The target is a Rieske (2Fe-2S) protein from Alicyclobacillaceae, or possibly one domain of it. The binding site combines loops with short stretches of strand, and facing it is a 79-residue minibinder with two helices. Every structure and binding outcome here is a computed prediction, and none comes from an experiment.

Target sequence: MSTPLLAPVMVPVCPVDELPPGRRLLIEADRLQIVITNVDGRLYAFRNVCPHQGAPLMCGPITGTMVASAPHQYEYGCDNEIVRCPLHGWEFHMATGKSVAQRDTVSIKTYPVETNAEHILIQLPRQPENFAVHSAR

Starting binder: MSKEEEIEEYIEQFLKGLESDRKRYKKIMKDLKKDKKKYGKGNKKINRSLRKVSKFYKKLFKKSIEAFFGLIEDILESN

The two are predicted to dock like this:
């Protein structure tokens, strides 16, 4: 049957060797802007928009964060799992989109990423009419 | 909005974000220093946490400034 407008689809992004560890790409799928990144062999994709005030996340630092381990004790954790808004420093888990410090009600939209032997693919809510991938810093 | 107006707004928002991070840093350091006095200067876990917090926030501030200038450069190079 025809593809429903809202049925999820897997869209090829790039060859596997074009997104090595440490690199980010910007996907434009119709009006969506999505960051896709390889962090130590782990692939993440999330909207290029911080929910606080709409700042682009494309240039946001990727780090860990300080987590409480006991009353008034703090440890560095979640190494390279956190993206930060470049304007306000809001912290989000790249795997789930959930905020670290700003409560569970604030999140960024994430997208499943898969790899086959030759390509990296992203799951989008529908087949885009326009799809482009741009190099980034 | 003009590029100049967009940059001015981004600067204001960036400074608010830095101040928020600075306040969180100071609160964490205050709590740890209070625990250090209460549980002894030689407590290895507390001293390790003090070092880790300081190192993390120093690096975080540096990276945040670099990311912000990258954002400003993108605005200036648009069009």
């Amino acid at each position: 049957m025809s593809t429903p407008l809202l049925a999820p689809v897997m869209v090829p992004v790039c060859p596997v060797d074009e997104l090595p560890p440490g690199r980010r790409l910007l996907i434009e799928a119709d009006r969506l802007q999505i960051v896709i990144t390889n962090v130590d062999g782990r692939l993440y994709a999330f909207r290029n928009v911080c929910p606080h005030q709409g700042a682009p996340l494309m240039c946001g630092p990727i780090t860990g964060t300080m987590v409480a381990s006991a009353p008034h004790q703090y440890e560095y954790g979640c190494d390279n799992e956190i993206v930060r808004c470049p304007l306000h420093g809001w912290e989000f888990h790249m795997a789930t989109g959930k905020s670290v410090a700003q409560r569970d009600t604030v999140s960024i939209k994430t997208y499943p990423v898969e790899t086959n032997a030759e390509h990296i693919l992203i799951q989008l809510p529908r087949q885009p009419e326009n799809f482009a991938v741009h190099s980034a810093r | 909005m003009s590029k100049e107006e967009e940059i001015e707004e981004y600067i204001e928002q960036f400074l608010k974000g830095l101040e928020s991070d600075r306040k969180r840093y100071k609160k964490i350091m205050k709590d740890l220093k209070k625990d250090k006095k209460k549980y002894g200067k030689g407590n290895k876990k507390i001293n390790r946490s003090l070092r880790k917090v300081s190192k993390f926030y120093k690096k975080l501030f540096k990276k945040s400034i670099e990311a912000f200038f990258g954002l400003i450069e993108d605005i200036l190079e648009s069009n």

At the outset, the binder's first helix (from Y10 to D35) reaches target L87, H88, H72 and Y74. Its second helix (from S49 to D74) runs across target Y74, M66, Y76, R84, P61 and L87. Each variant carries one mutation in the binder and is compared with the baseline, the best design up to that point.

## Variant 1: D35N

Problem: Is the D35N variant a weaker or stronger partner for the target?

Solution: Stronger, the prediction says, and it becomes the baseline. On the first helix, asparagine packs against target H72 and hydrogen-bonds to it, just as aspartate did. Binder D31 gains a hydrogen bond to the same histidine, so removing a neighbouring negative charge may help this polar cluster settle.

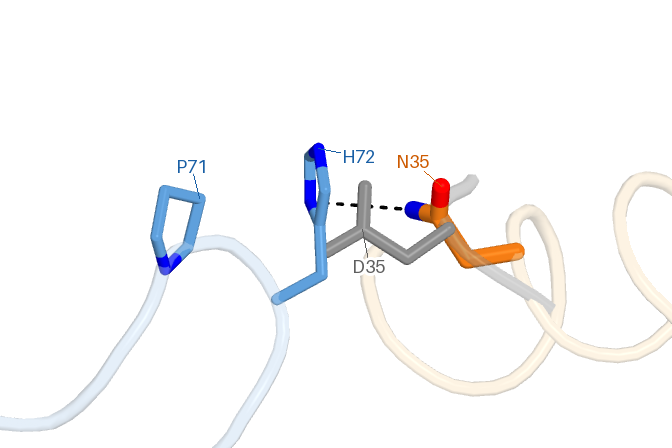
D35N near target P71 and H72, with the old side chain gray, the new one orange and target residues blue. Here and below, any dashes link polar atoms that lie close in one sampled model; the description keeps to bonds found in a majority of the models.

## Variant 2: S64D

Problem: True or false: compared with the baseline, S64D changes binding very little.

Solution: False; predicted binding deteriorates. Serine on the second helix only grazes target P61 and R84, whereas aspartate forms a salt bridge with R84. That bridge may not repay the cost of stripping water from a carboxylate.

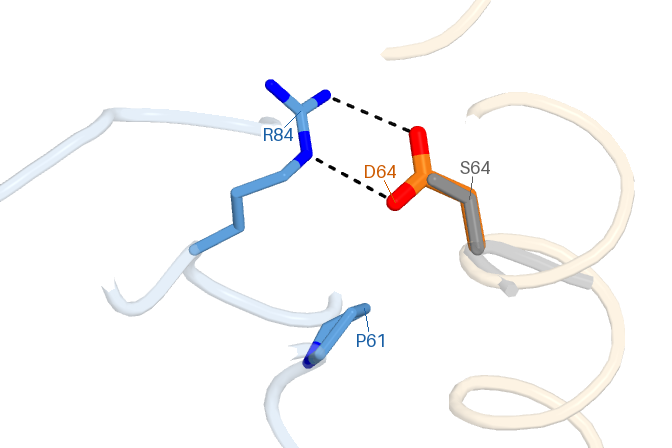
S64D beside target P61 and R84.

## Variant 3: Y10F

Problem: Would Y10F be a step backward for this binder?

Solution: Yes, modelled binding worsens. Both rings pack against target L87 from the first helix. The only chemical difference is tyrosine's hydroxyl, which has no evident hydrogen-bond partner on the target, so the contacts leave the loss unexplained.

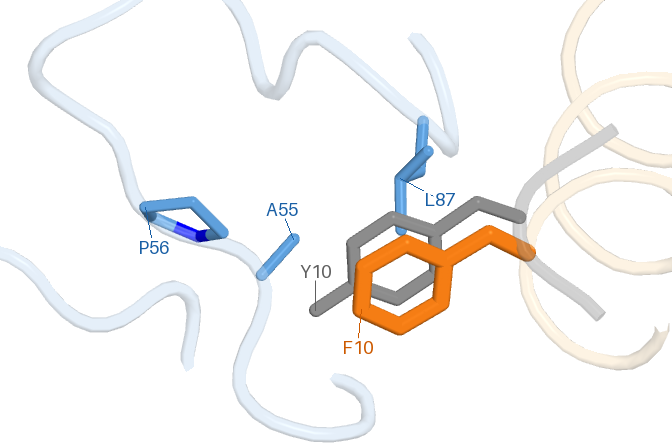
Y10F with target A55, P56 and L87.

## Variant 4: F56E

Problem: Which label fits F56E: beneficial, detrimental or neutral?

Solution: Detrimental, as computed. From the second helix, phenylalanine covers target T65, M66 and Y76. Glutamate keeps M66 and Y76 but loses T65, and the salt bridge from binder K52 to target E75 disappears. A charged chain is probably a poor substitute for a ring on this largely nonpolar patch.

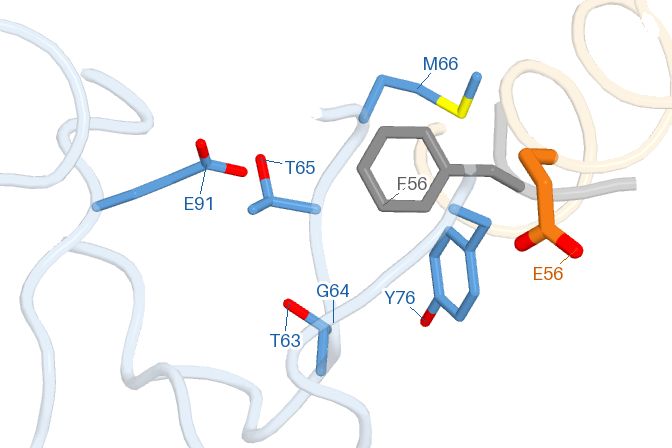
F56E among target residues including T65, M66 and Y76.

## Variant 5: D31S

Problem: Does D31S do anything to binding at all?

Solution: Yes, it is predicted to weaken it. Aspartate on the first helix packs against and hydrogen-bonds to both target H72 and Y74. Serine retains the bond to H72 and the packing on Y74, but seems too small to engage both rings fully.

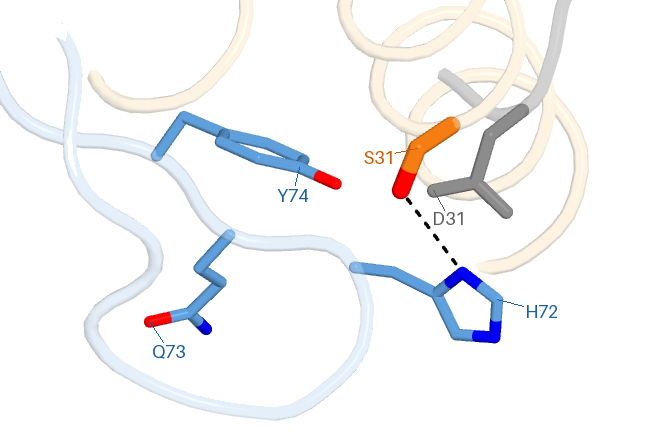
D31S beside target H72, Q73 and Y74.

## Variant 6: D74E

Problem: Does D74E make the binder a weaker or stronger partner?

Solution: Apparently neither, in the model, so the baseline stays. Late in the second helix, aspartate forms a salt bridge with target R137; glutamate loses it and merely brushes target C59. Either that bridge matters little, or a new one between binder R48 and target E75 compensates.

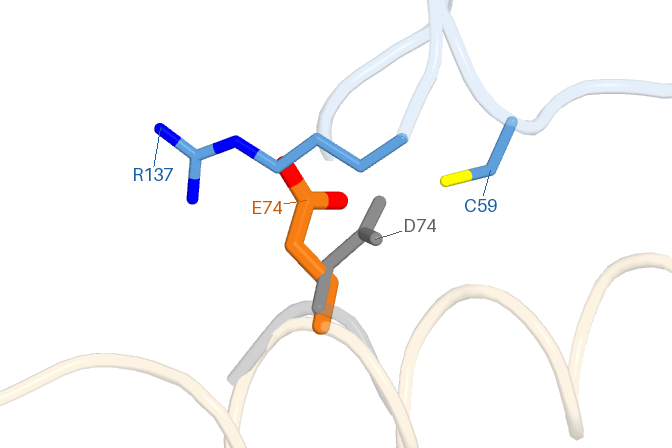
D74E with target C59 and R137.

## Variant 7: Q13S

Problem: True or false: Q13S leaves binding nearly unchanged.

Solution: False; binding is expected to suffer. Glutamine on the first helix packs against target L87 and H88 and hydrogen-bonds to H88. Serine preserves the packing but not the bond, presumably for lack of reach.

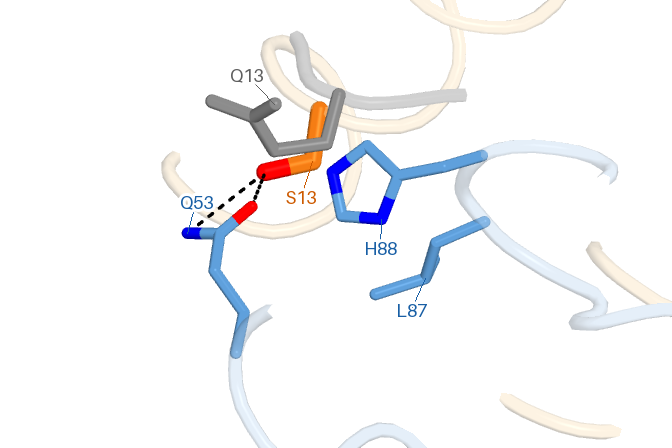
Q13S near target Q53, L87 and H88.

## Variant 8: F56Q

Problem: Would F56Q set this binder back?

Solution: Yes, predicted binding worsens sharply. Of phenylalanine's target partners, glutamine keeps only Y76, and binder S49 loses its hydrogen bond to the backbone of target Y74. Glutamine is neutral, so charge alone is unlikely to explain the earlier F56E result.

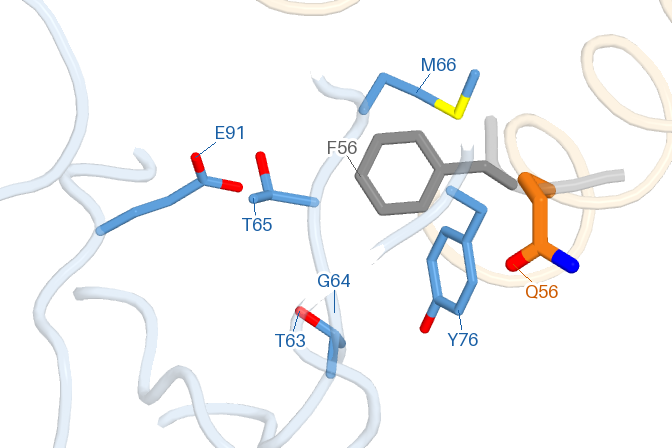
F56Q facing target T65, M66, Y76 and their neighbours.

## Variant 9: V53R

Problem: Is V53R best called beneficial, detrimental or neutral?

Solution: Strongly detrimental, by prediction. Valine on the second helix rests against target Y74. With arginine, the complex cannot be modelled reliably, so its contacts are unknown. A long, charged chain may simply not fit where the compact valine sits.

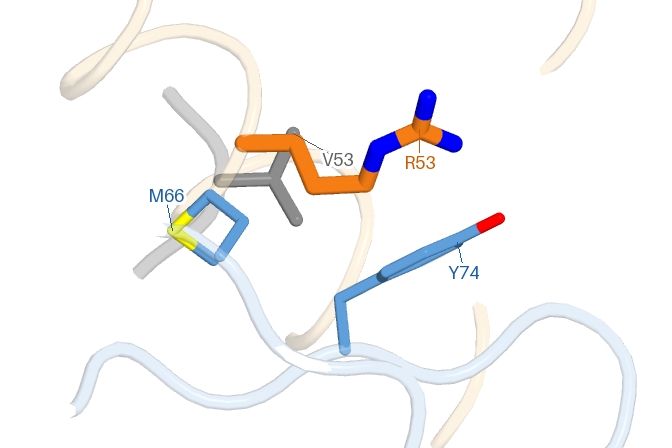
V53R near target M66 and Y74.

## Variant 10: Y10H

Problem: Does Y10H have any effect on binding?

Solution: Yes, it weakens modelled binding. Histidine still packs against target L87, while binder R24 ends up near target R84, a potentially repulsive pairing. Neither alternative ring matches tyrosine, so perhaps its size and polar tip matter together.

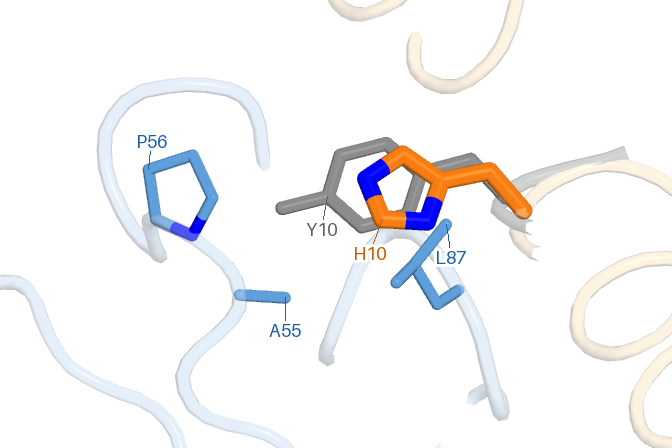
Y10H alongside target A55, P56 and L87.

## Variant 11: L32M

Problem: Is the L32M variant a weaker or stronger partner?

Solution: Neither, the computation suggests, and leucine stays. Methionine preserves this first-helix position's packing on target Y74 and adds target Q73, though binder D31 and N35 lose their hydrogen bonds to target H72. Another sizeable hydrophobic chain seems to serve about equally well.

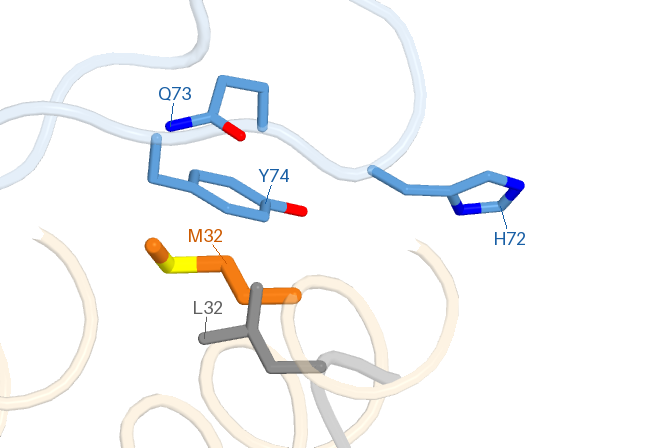
L32M beside target H72, Q73 and Y74.

## Variant 12: Q13K

Problem: True or false: Q13K makes little difference to binding.

Solution: False; predicted binding deteriorates greatly. Lysine hydrogen-bonds to target Q53 and still touches target H88, but gives up the H88 hydrogen bond and the packing on target L87. Both replacements for glutamine lose that bond, which suggests it matters.

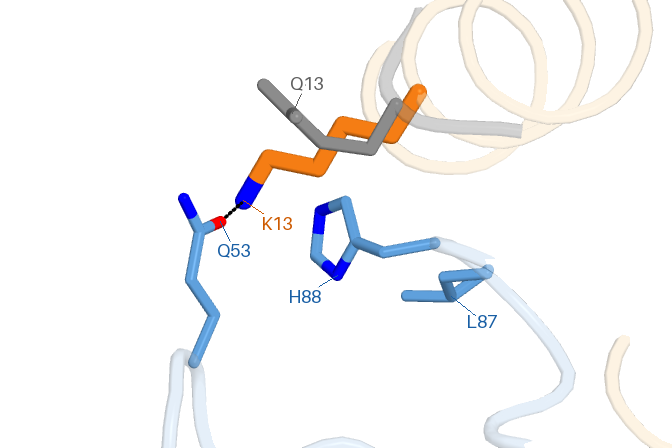
Q13K with target Q53, L87 and H88.

## Variant 13: G70K

Problem: Would G70K be a step backward?

Solution: No, a predicted step forward, and it joins D35N in the baseline. Glycine on the second helix hardly reaches target C59, whereas lysine packs against it. Lysine also favours helix formation more than glycine does, so both packing and stability could contribute.

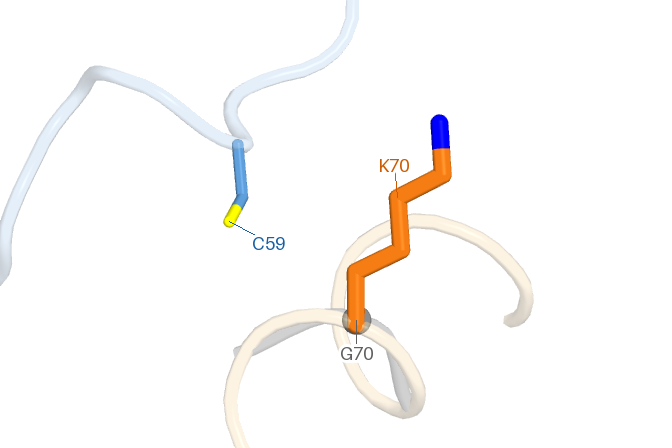
G70K next to target C59.

## Variant 14: L60V

Problem: Choose one label for L60V: beneficial, detrimental or neutral.

Solution: Beneficial, as modelled, and the baseline takes it up. Both side chains pack against target R84 from the second helix. Binder K59 gains a hydrogen bond to target Y76, while binder K63 loses one to the backbone of target I62. The smaller valine may let the helix sit more comfortably.

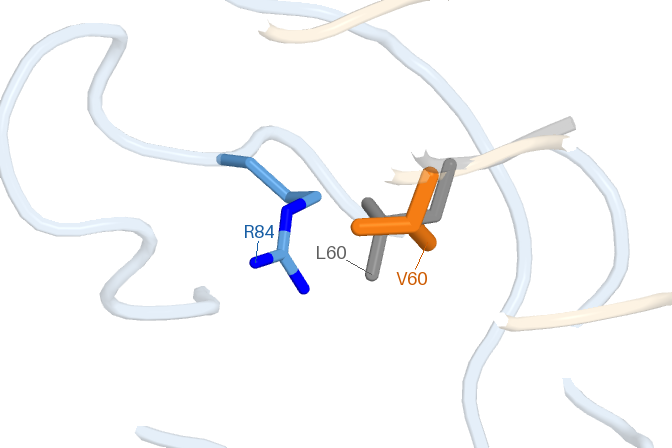
L60V next to target R84.

## Variant 15: F56M

Problem: Does F56M alter binding at all?

Solution: Yes, it is expected to weaken it greatly. Methionine touches target M66 and Y76 but misses T65, and binder S49 and V53 no longer pack on target Y74. Hydrophobicity alone appears insufficient here; the broad, flat shape of the ring probably counts.

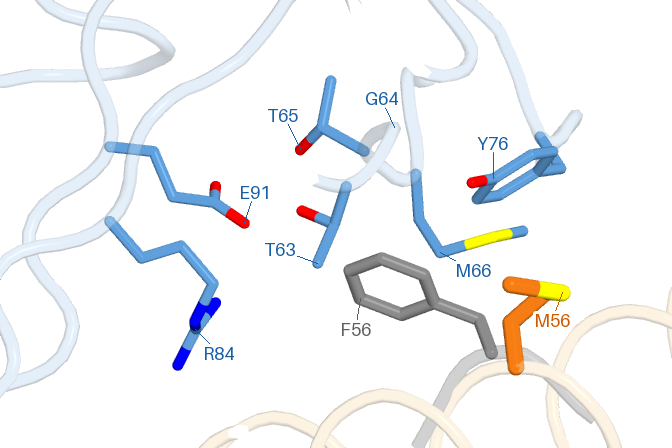
F56M among target residues including T65, M66, Y76 and R84.

## Variant 16: F56N

Problem: Is F56N a weaker or stronger partner than the baseline?

Solution: Much weaker, the model indicates. The short, polar asparagine reaches target M66 and Y76, and binder N35 loses its hydrogen bond to target H72. Like glutamate, glutamine and methionine, it misses target T65, suggesting that the ring is needed to span the patch.

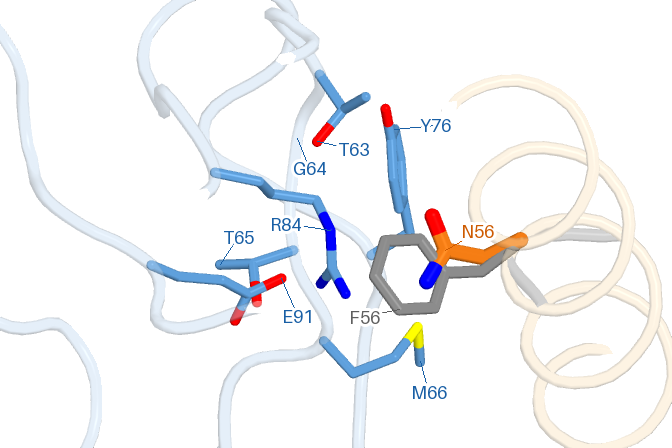
F56N near target T65, M66, Y76 and R84.

## Variant 17: L32G

Problem: True or false: L32G scarcely affects binding.

Solution: False; computed binding falls steeply. Glycine makes no lasting target contact, and target Y74 also loses its hydrogen bond from binder D31 and its packing with binder S49. Given that methionine is tolerated, hydrophobic bulk seems important here, though glycine may also loosen the helix.

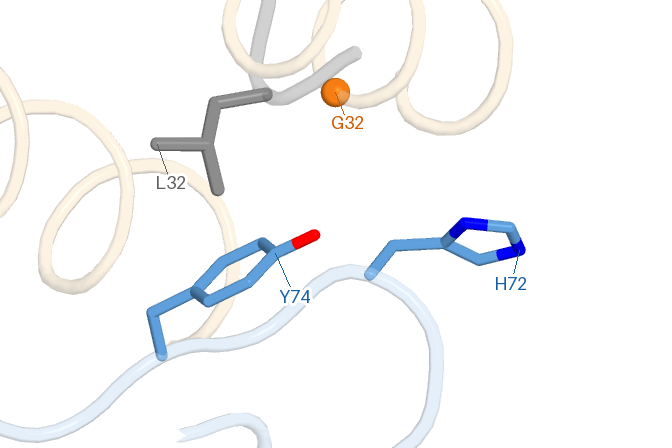
L32G with target H72 and Y74.

## Variant 18: V60Y

Problem: Would V60Y be a step backward for this binder?

Solution: Yes, predicted binding worsens. Tyrosine keeps the packing on target R84 and adds a hydrogen bond to it involving the backbone. However, the salt bridge from binder D21 to R84 disappears, as does the bond from binder K59 to target Y76. Valine outdoes both leucine and tyrosine, suggesting that space is limited.

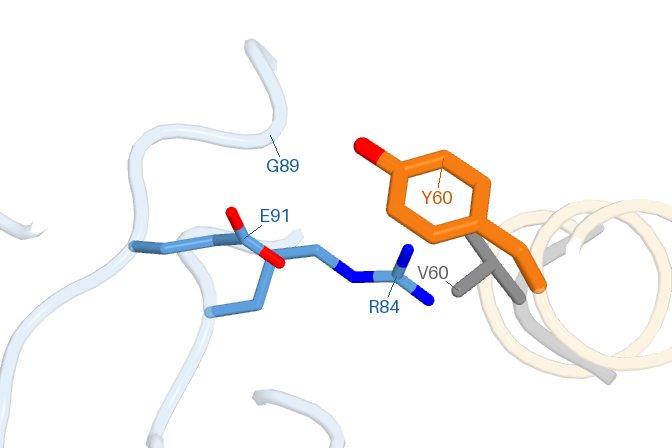
V60Y near target R84, G89 and E91.

## What this target wants

The best design combines D35N/L60V/G70K. It is predicted to bind far better than the starting binder, and its interface is modelled with confidence.

Final binder: MSKEEEIEEYIEQFLKGLESDRKRYKKIMKDLKKNKKKYGKGNKKINRSLRKVSKFYKKVFKKSIEAFFKLIEDILESN

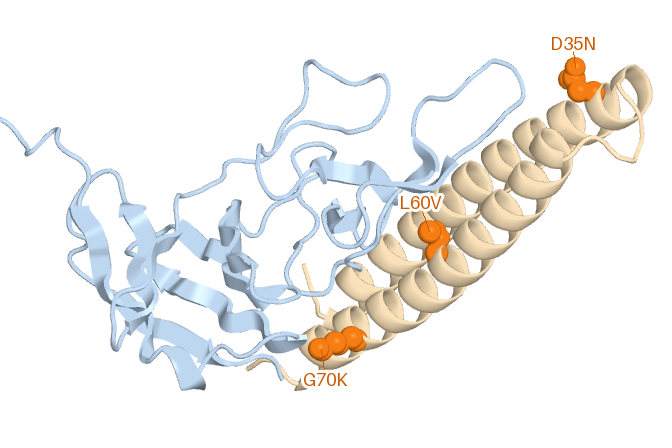
The final complex, with the target pale blue, the binder pale orange and side chains that differ from the start as orange spheres.

The predictions favor phenylalanine at binder position 56, spanning target T65, M66 and Y76. Around target Y74, they favor leucine or methionine at binder position 32 and the compact valine at 53. Binder D31 and N35 supply the preferred polar partners for target H72, with D31 also bonding to Y74.

At target L87 and H88, the favored binder residues are tyrosine at 10 and a hydrogen-bonding glutamine at 13. A small hydrophobic residue at binder position 60 suits target R84, and lysine at 70 suits target C59, while position 74 accepts either acidic residue.

The predictions argue against removing the ring at binder position 56, stripping the side chain from 32, placing arginine at 53 or lysine at 13, and shortening 13 or 31 to serine. They also caution against chasing polar contacts with target R84: both S64D and V60Y gain one, yet both are predicted to bind less well.